Designing a minibinder against a Bradyrhizobium terminase

The target was a terminase, or possibly one domain of it, from an unclassified Bradyrhizobium. All structures and outcomes described here are model predictions, not experimental results.

Target sequence: MAAEKPIPLVTYRPETAPEPPPQLDVIGSELWHGIVGEWDIADRAGRALLEQACAAYSMAERLRRQIAVDGDLIETGNGVGMKLNPMIMAEISARSLVARLLGRLGVLDTEPKRGPGRPPKPGGW

Starting binder sequence: MDADDQIREFERAVEEMARLARRVSEEEFRRRAEEILDSTPGFDETMRRYLERLMEALLRRMRERER

Structure prediction before any mutation:
Amino acid sequence: MAAEKPIPLVTYRPETAPEPPPQLDVIGSELWHGIVGEWDIADRAGRALLEQACAAYSMAERLRRQIAVDGDLIETGNGVGMKLNPMIMAEISARSLVARLLGRLGVLDTEPKRGPGRPPKPGGW
Amino acid sequence: MDADDQIREFERAVEEMARLARRVSEEEFRRRAEEILDSTPGFDETMRRYLERLMEALLRRMRERER
């Protein structure tokens, strides 16, 4: 992985950003990379929470796509009425879980810091 | 409002819109559905989007029934 930037530290990193767990799909891995690129999450519990948040995010995105295919309202089994697509409640619950887990990680704050060994991201700017 | 409260309020709003759509006129439904959207400050953007889409879908069905 090429370290970003024109700084001579491109080959010196005091830490390496953790790789996404292999069970995350592309969508979940995109959120993972975004978070670990800005925040130092060095502890095992923090990374477990992050994995859960990324998985919930991927589920929410996949649900949104399926709702766009299936529609917001679904006909009842007898064909007389309509009900809300149950995937909508599932998407909303998943997004709420993402927000809760990211909040527990502290990454919704403006300062990208975590733990006693919290290394700053190079460049700052 | 915490996230669990937001979800419960969203569910209540969905149920209330569905009940109104079966019980009141189109004009009364529109007025009351918009009040639900405006009076619940805890809805996030996704919730508001789905409630707005639900309101429009219910209005279309009410118009079809009244023809």
């Amino acid at each position: 992985m090429a370290a970003e930037k024109p700084i001579p530290l491109v080959t010196y990193r005091p830490e390496t950003a953790p790789e996404p767990p292999p069970q995350l799909d592309v969508i979940g891995s995109e959120l993972w990379h975004g978070i670990v690129g800005e925040w130092d999450i060095a502890d095992r519990a923090g990374r477990a929470l992050l994995e859960q948040a990324c998985a919930a995010y991927s589920m929410a995105e996949r649900l949104r796509r399926q709702i766009a295919v299936d529609g917001d309202l679904i006909e009842t089994g007898n064909g007389v009425g309509m009900k809300l697509n149950p995937m909508i409640m599932a998407e909303i619950s998943a997004r709420s879980l993402v927000a809760r887990l990211l909040g527990r990680l502290g990454v919704l704050d403006t300062e990208p810091k975590r733990g006693p060994g919290r290394p700053p991201k190079p460049g700052g700017w | 409002m915490d996230a669990d409260d937001q979800i419960r309020e969203f569910e209540r709003a969905v149920e209330e819109m569905a009940r109104l759509a079966r019980r009141v006129s189109e004009e009364e439904f529109r007025r009351r559905a918009e009040e639900i959207l405006d009076s619940t400050p805890g809805f996030d953007e996704t919730m508001r989007r789905y409630l707005e889409r639900l309101m429009e879908a219910l209005l279309r069905r009410m118009r079809e029934r009244e023809r």

The 67-residue starting design met the target with helices 1 and 3. On helix 1, F10 lay against the target's I88, M89 and I92, E11 against M89 and V14 against L84, while D4 formed a salt bridge with R100. On helix 3, T46 touched the target's R95 and M47 its I92. Y50 rested against I67, D72, I88 and E91, hydrogen-bonding to E91, and R53 formed a salt bridge with D72. Further along, L54 and A57 met L73, and R61 met M82. Throughout, residues numbered 64 or above are the target's, and lower numbers are the binder's.

Candidate 1 changed T to Q at position 46, Y to M at 50 and A to I at 57, and ranked far lower than the start. The model could not place it reliably. Among these helix 3 replacements, methionine removed the ring and hydroxyl that had engaged the target's E91, a plausible but unisolated cause.

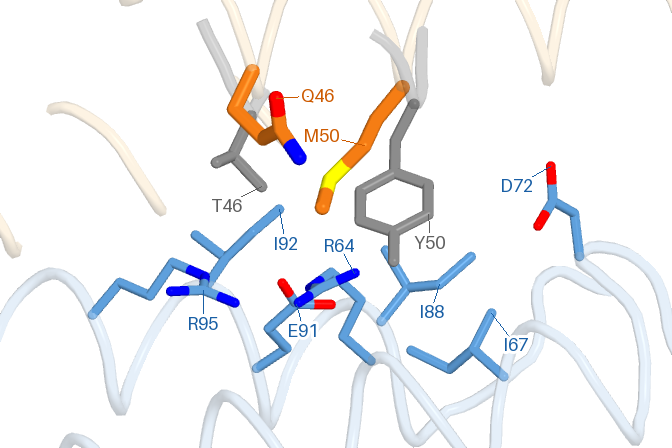
Y to M at 50 and T to Q at 46, overlaid on the earlier pose near target E91 and R95, with old side chains gray, new ones orange and target residues blue. Throughout, dashed lines are the polar contacts of just the one model drawn; only those that persist from model to model count as bonds in the text.

Candidate 2, with A to G at position 3, R to L at 53 and R to Y at 61, ranked much worse than the start. No dependable pose emerged. Leucine could not keep the salt bridge to the target's D72, though losing R61 beside M82 or putting flexible glycine in helix 1 may also have mattered.

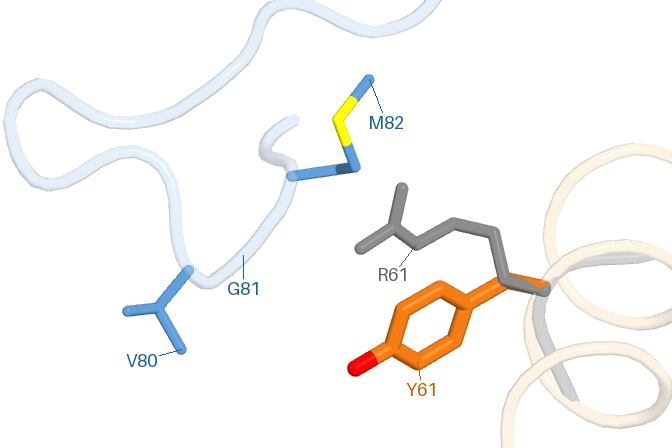
R to Y at 61, overlaid on the earlier pose near target V80, G81 and M82.

Candidate 3 combined Y to K at position 50, R to F at 53 and L to Y at 54, and was computed to be highly unfavorable. Its placement was uncertain. It gave up both of helix 3's polar links, to the target's E91 and D72, and put a bulkier side chain where leucine had met L73.

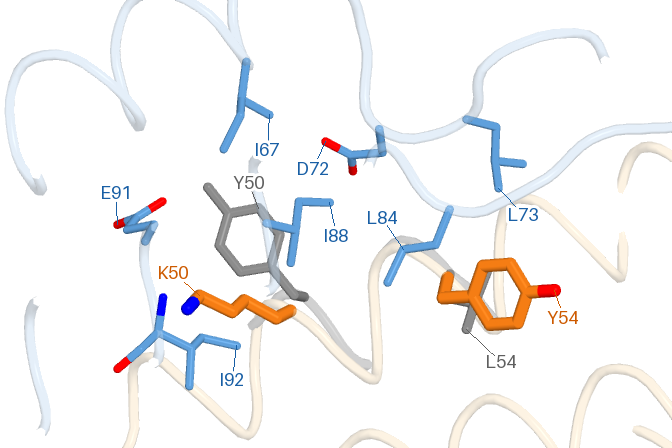
Y to K at 50 and L to Y at 54, overlaid on the earlier pose near target L73, I88 and E91.

Candidate 4 made I to Q at position 7 and L to I at 54, and ranked higher, becoming the best design so far. On helix 1, I7 had only grazed the target, whereas Q7 lay against M89 and I92 and hydrogen-bonded to S93. I54 kept leucine's contact with L73. The new bond was an appealing explanation, but the two replacements were not separated.

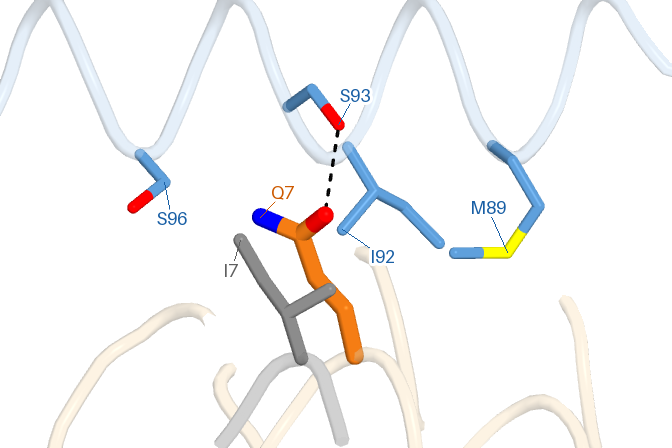
I to Q at 7, with target M89, I92, S93 and S96.

Candidate 5 carried F to L at position 10 and M to H at 47, and ranked far below the best design so far. F10 had covered the target's L84, I88, M89 and I92, but the smaller leucine reached only L84 and M89. H47 still touched I92, while Q7 lost its bond to S93. Thinner coverage of this hydrophobic patch probably contributed.

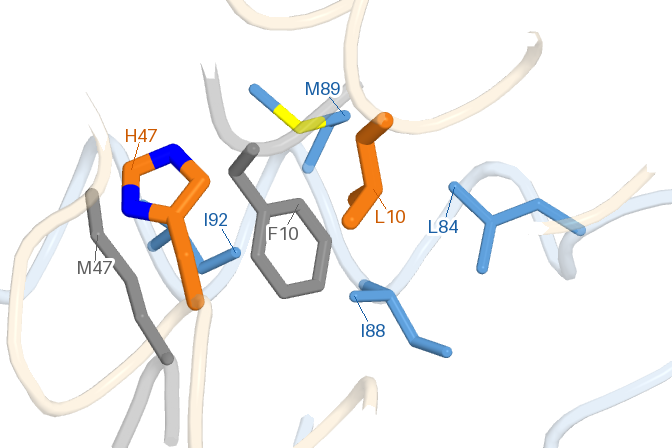
F to L at 10 and M to H at 47, with target L84, I88, M89 and I92.

Candidate 6 brought together F to L at position 10, I to D at 54 and A to Q at 57, and was computed to be strongly unfavorable. It had no trustworthy pose. Besides shrinking position 10, it put a charge where isoleucine had met the target's hydrophobic L73. A57 had scarcely touched that residue.

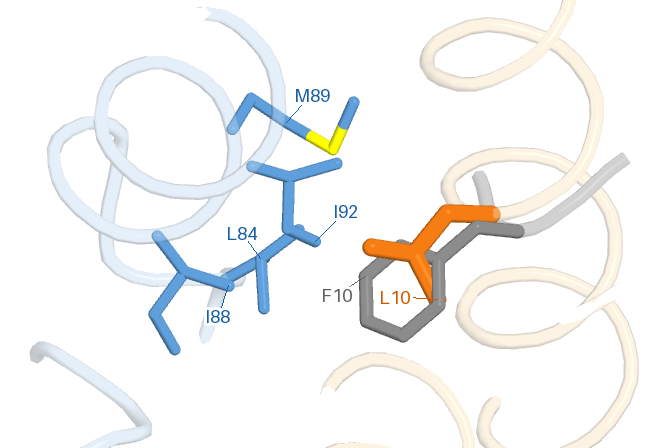
F to L at 10, overlaid on the earlier pose near target L84, I88, M89 and I92.

Candidate 7 changed only E to L at position 11. It ranked better and was carried forward. Both side chains lay against the target's M89, and I54 now also reached L84. Leucine likely suited the methionine because it could be buried without stripping water from a charged group.

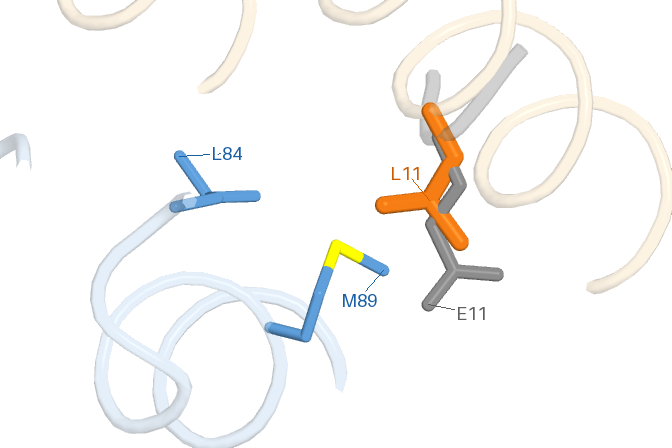
E to L at 11, with target L84 and M89.

Candidate 8 paired A to F at position 3 with M to I at 47, and ranked lower than the best design so far. A3 had merely brushed the target's S96, while F3 rested on both I92 and S96. I47 kept methionine's contact with I92. These contacts did not explain the decline.

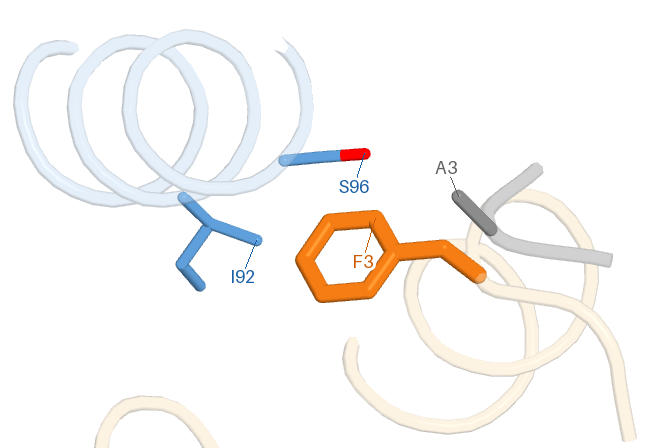
A to F at 3, with target I92 and S96.

Candidate 9 introduced T to S at position 46, Y to V at 50 and R to N at 61, and ranked much lower. The model settled on no clear pose. All three helix 3 side chains became smaller, presumably withdrawing surface from the target's R95, M82 and the site around I88 and E91.

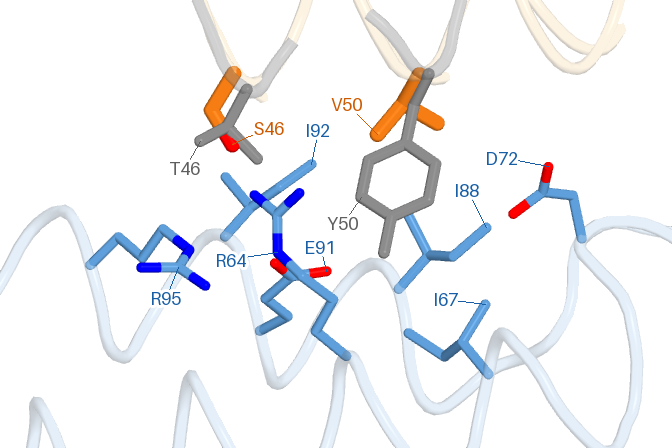
Y to V at 50 and T to S at 46, overlaid on the earlier pose near target I88, E91 and R95.

Candidate 10, made by Q to R at position 7, V to N at 14 and Y to S at 50, ranked far worse. R7 kept the target's M89 but lost I92 and the bond to S93. Polar N14 hardly reached L84, and little S50 only skimmed I88 and E91. R53 also lost its salt bridge and sat near the target's R64, where like charges would be expected to repel.

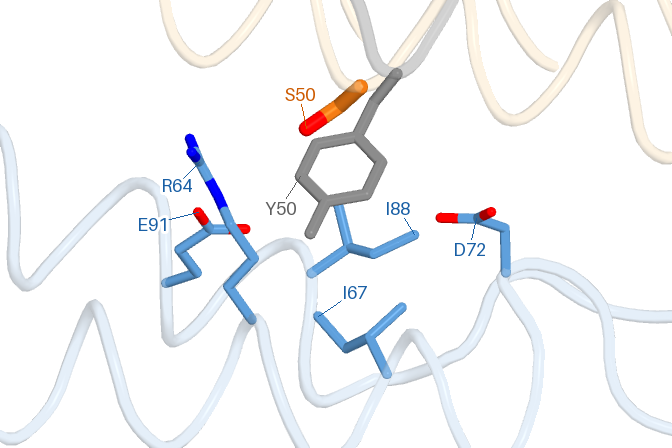
Y to S at 50, with target I67, D72, I88 and E91.

Candidate 11 changed F to S at position 10 and Y to W at 50, and was computed to be very unfavorable. Its position on the target was unresolved. Serine offered little to cover the target's I88, M89 and I92, and tryptophan was larger than tyrosine and lacked its hydroxyl. Either could have been responsible.

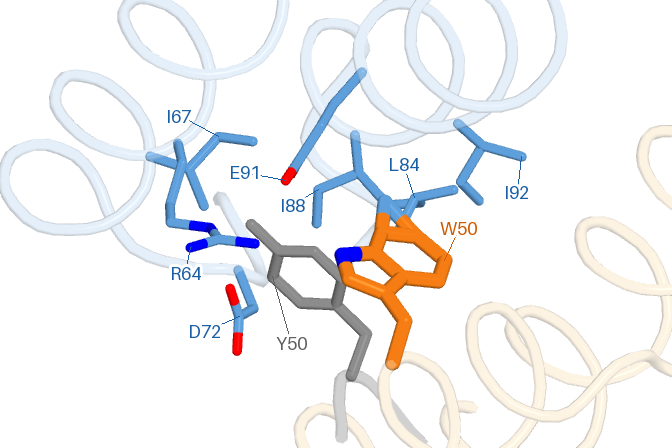
Y to W at 50, with target I67, D72, I88 and E91.

Candidate 12 had Y to M at position 50 and R to Y at 53, and ranked far lower. It yielded no reliable pose. As in candidate 3, the groups that had bonded to the target's acidic E91 and D72 were removed together.

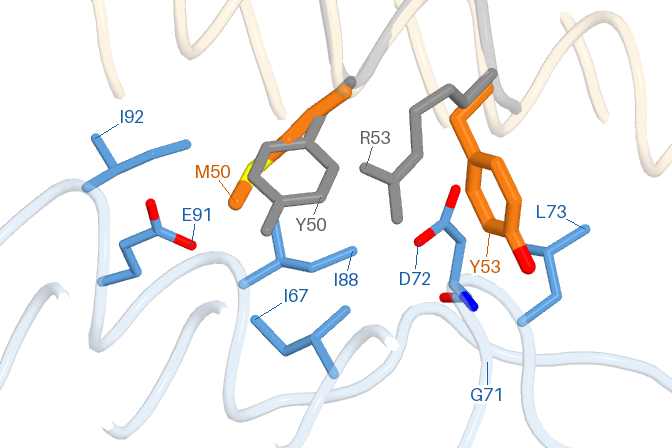
Y to M at 50 and R to Y at 53, overlaid on the earlier pose near target D72, I88 and E91.

Candidate 13 combined Q to E at position 7, Y to F at 50 and R to H at 53, and ranked much worse. Lacking the hydroxyl, F50 made no hydrogen bond to the target's E91 and shifted from I67, D72 and I88 toward I92 and R95. H53 held D72 by a hydrogen bond in place of the salt bridge, and E7 lost S93 and I92. Similar shapes seemed unable to stand in for the original polar groups.

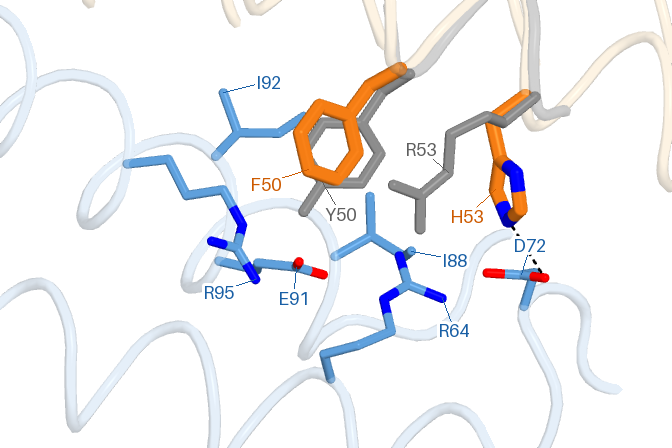
Y to F at 50 and R to H at 53 near target D72, E91 and R95, with the old binder overlaid on the new pose.

Candidate 14 made the single replacement I to D at position 54, which was computed to be highly unfavorable. The binder could no longer be placed with confidence. Isoleucine had rested on the target's L84, and earlier on L73, so aspartate probably brought a charge into a hydrophobic spot that was also close to acidic D72.

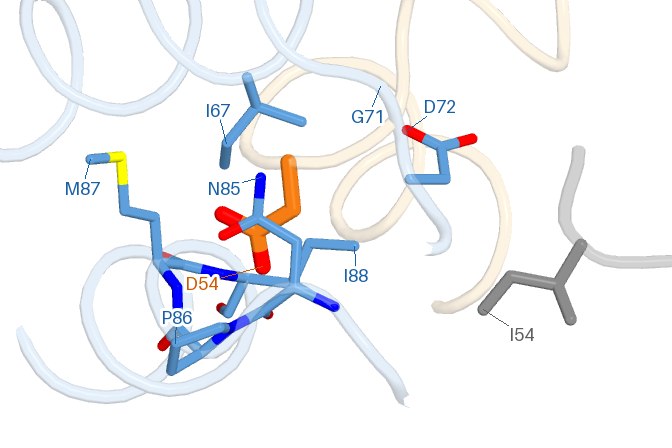
I to D at 54, overlaid on the earlier pose near target I67, D72 and I88.

Candidate 15, with A to K at position 3 and M to Q at 47, ranked lower. K3, like alanine, only grazed the target's S96, and Q47 still met I92. A polar amide may have suited that isoleucine less than methionine did, but the contacts themselves offered no explanation.

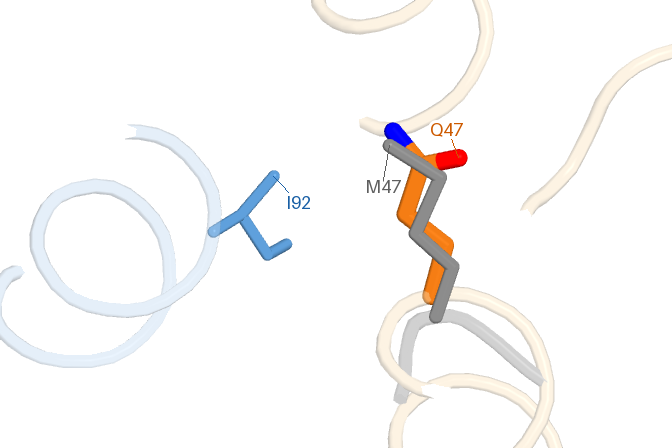
M to Q at 47, with target I92.

Candidate 16 changed Q to S at position 7 alone and ranked worse. Serine made only faint contact with the target's M89, losing I92 and the bond to S93. Polarity was apparently not enough without glutamine's reach.

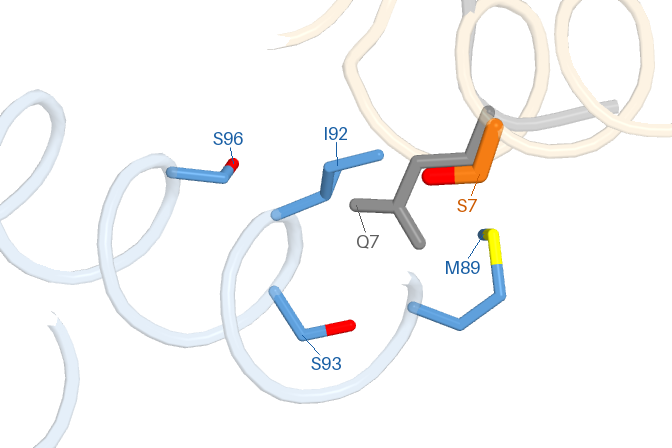
Q to S at 7, with target M89, I92, S93 and S96.

Candidate 17 joined A to F at position 3, A to I at 18 and R to Y at 49. It ranked higher, and all three were kept. F3 spread over the target's I92, S93 and S96. Two positions without steady contacts entered the interface: I18 on helix 1 met hydrophobic L73 and M82, and Y49 on helix 3 lay against R64, where it plausibly suited better than another arginine. T46 gained E91 and I92, while Q7 lost I92 and I54 lost L84. The wider footprint may have helped, but no single replacement could be credited, especially as F3 had also appeared in the lower-ranking candidate 8.

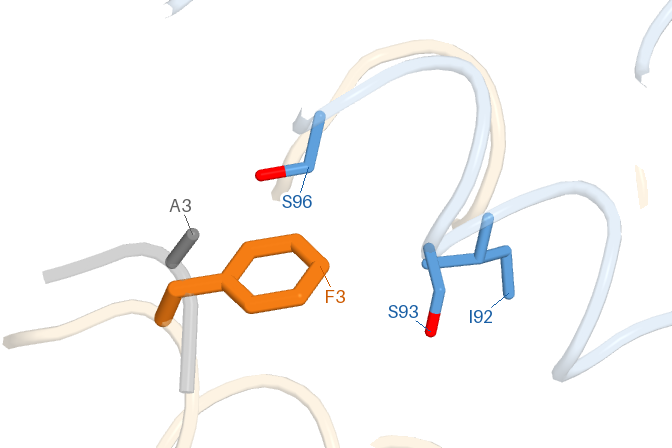
A to F at 3, with target I92, S93 and S96.

Candidate 17 was the best overall. It ranked far above the start, had a confidently predicted interface, and carried F3, Q7, L11, I18, Y49 and I54.

Final binder sequence: MDFDDQQREFLRAVEEMIRLARRVSEEEFRRRAEEILDSTPGFDETMRYYLERIMEALLRRMRERER

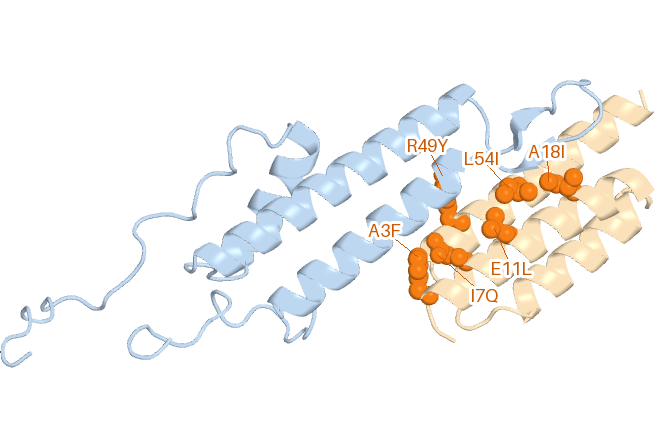
The final complex, with the target pale blue, the binder pale orange and side chains that differ from the start as orange spheres.

The predictions favored a binder that covered the target's hydrophobic L73, M82, L84, I88, M89 and I92 with nonpolar side chains: F10, L11, V14, I18, M47, I54 and L58. Around these, they favored a long, neutral glutamine at position 7 for S93, a tyrosine at 50 for E91 and an arginine at 53 for D72, with aromatic F3 and Y49 extending the edges. The evidence was clearest at positions 7, 11 and 54, which were each changed alone. Every candidate that replaced F10, M47, Y50 or R53 ranked lower, though always with other replacements present. The predictions argued against a charge at 54, glutamate at 11, a short side chain at 7, a smaller one at 10, and giving up the polar links to E91 and D72.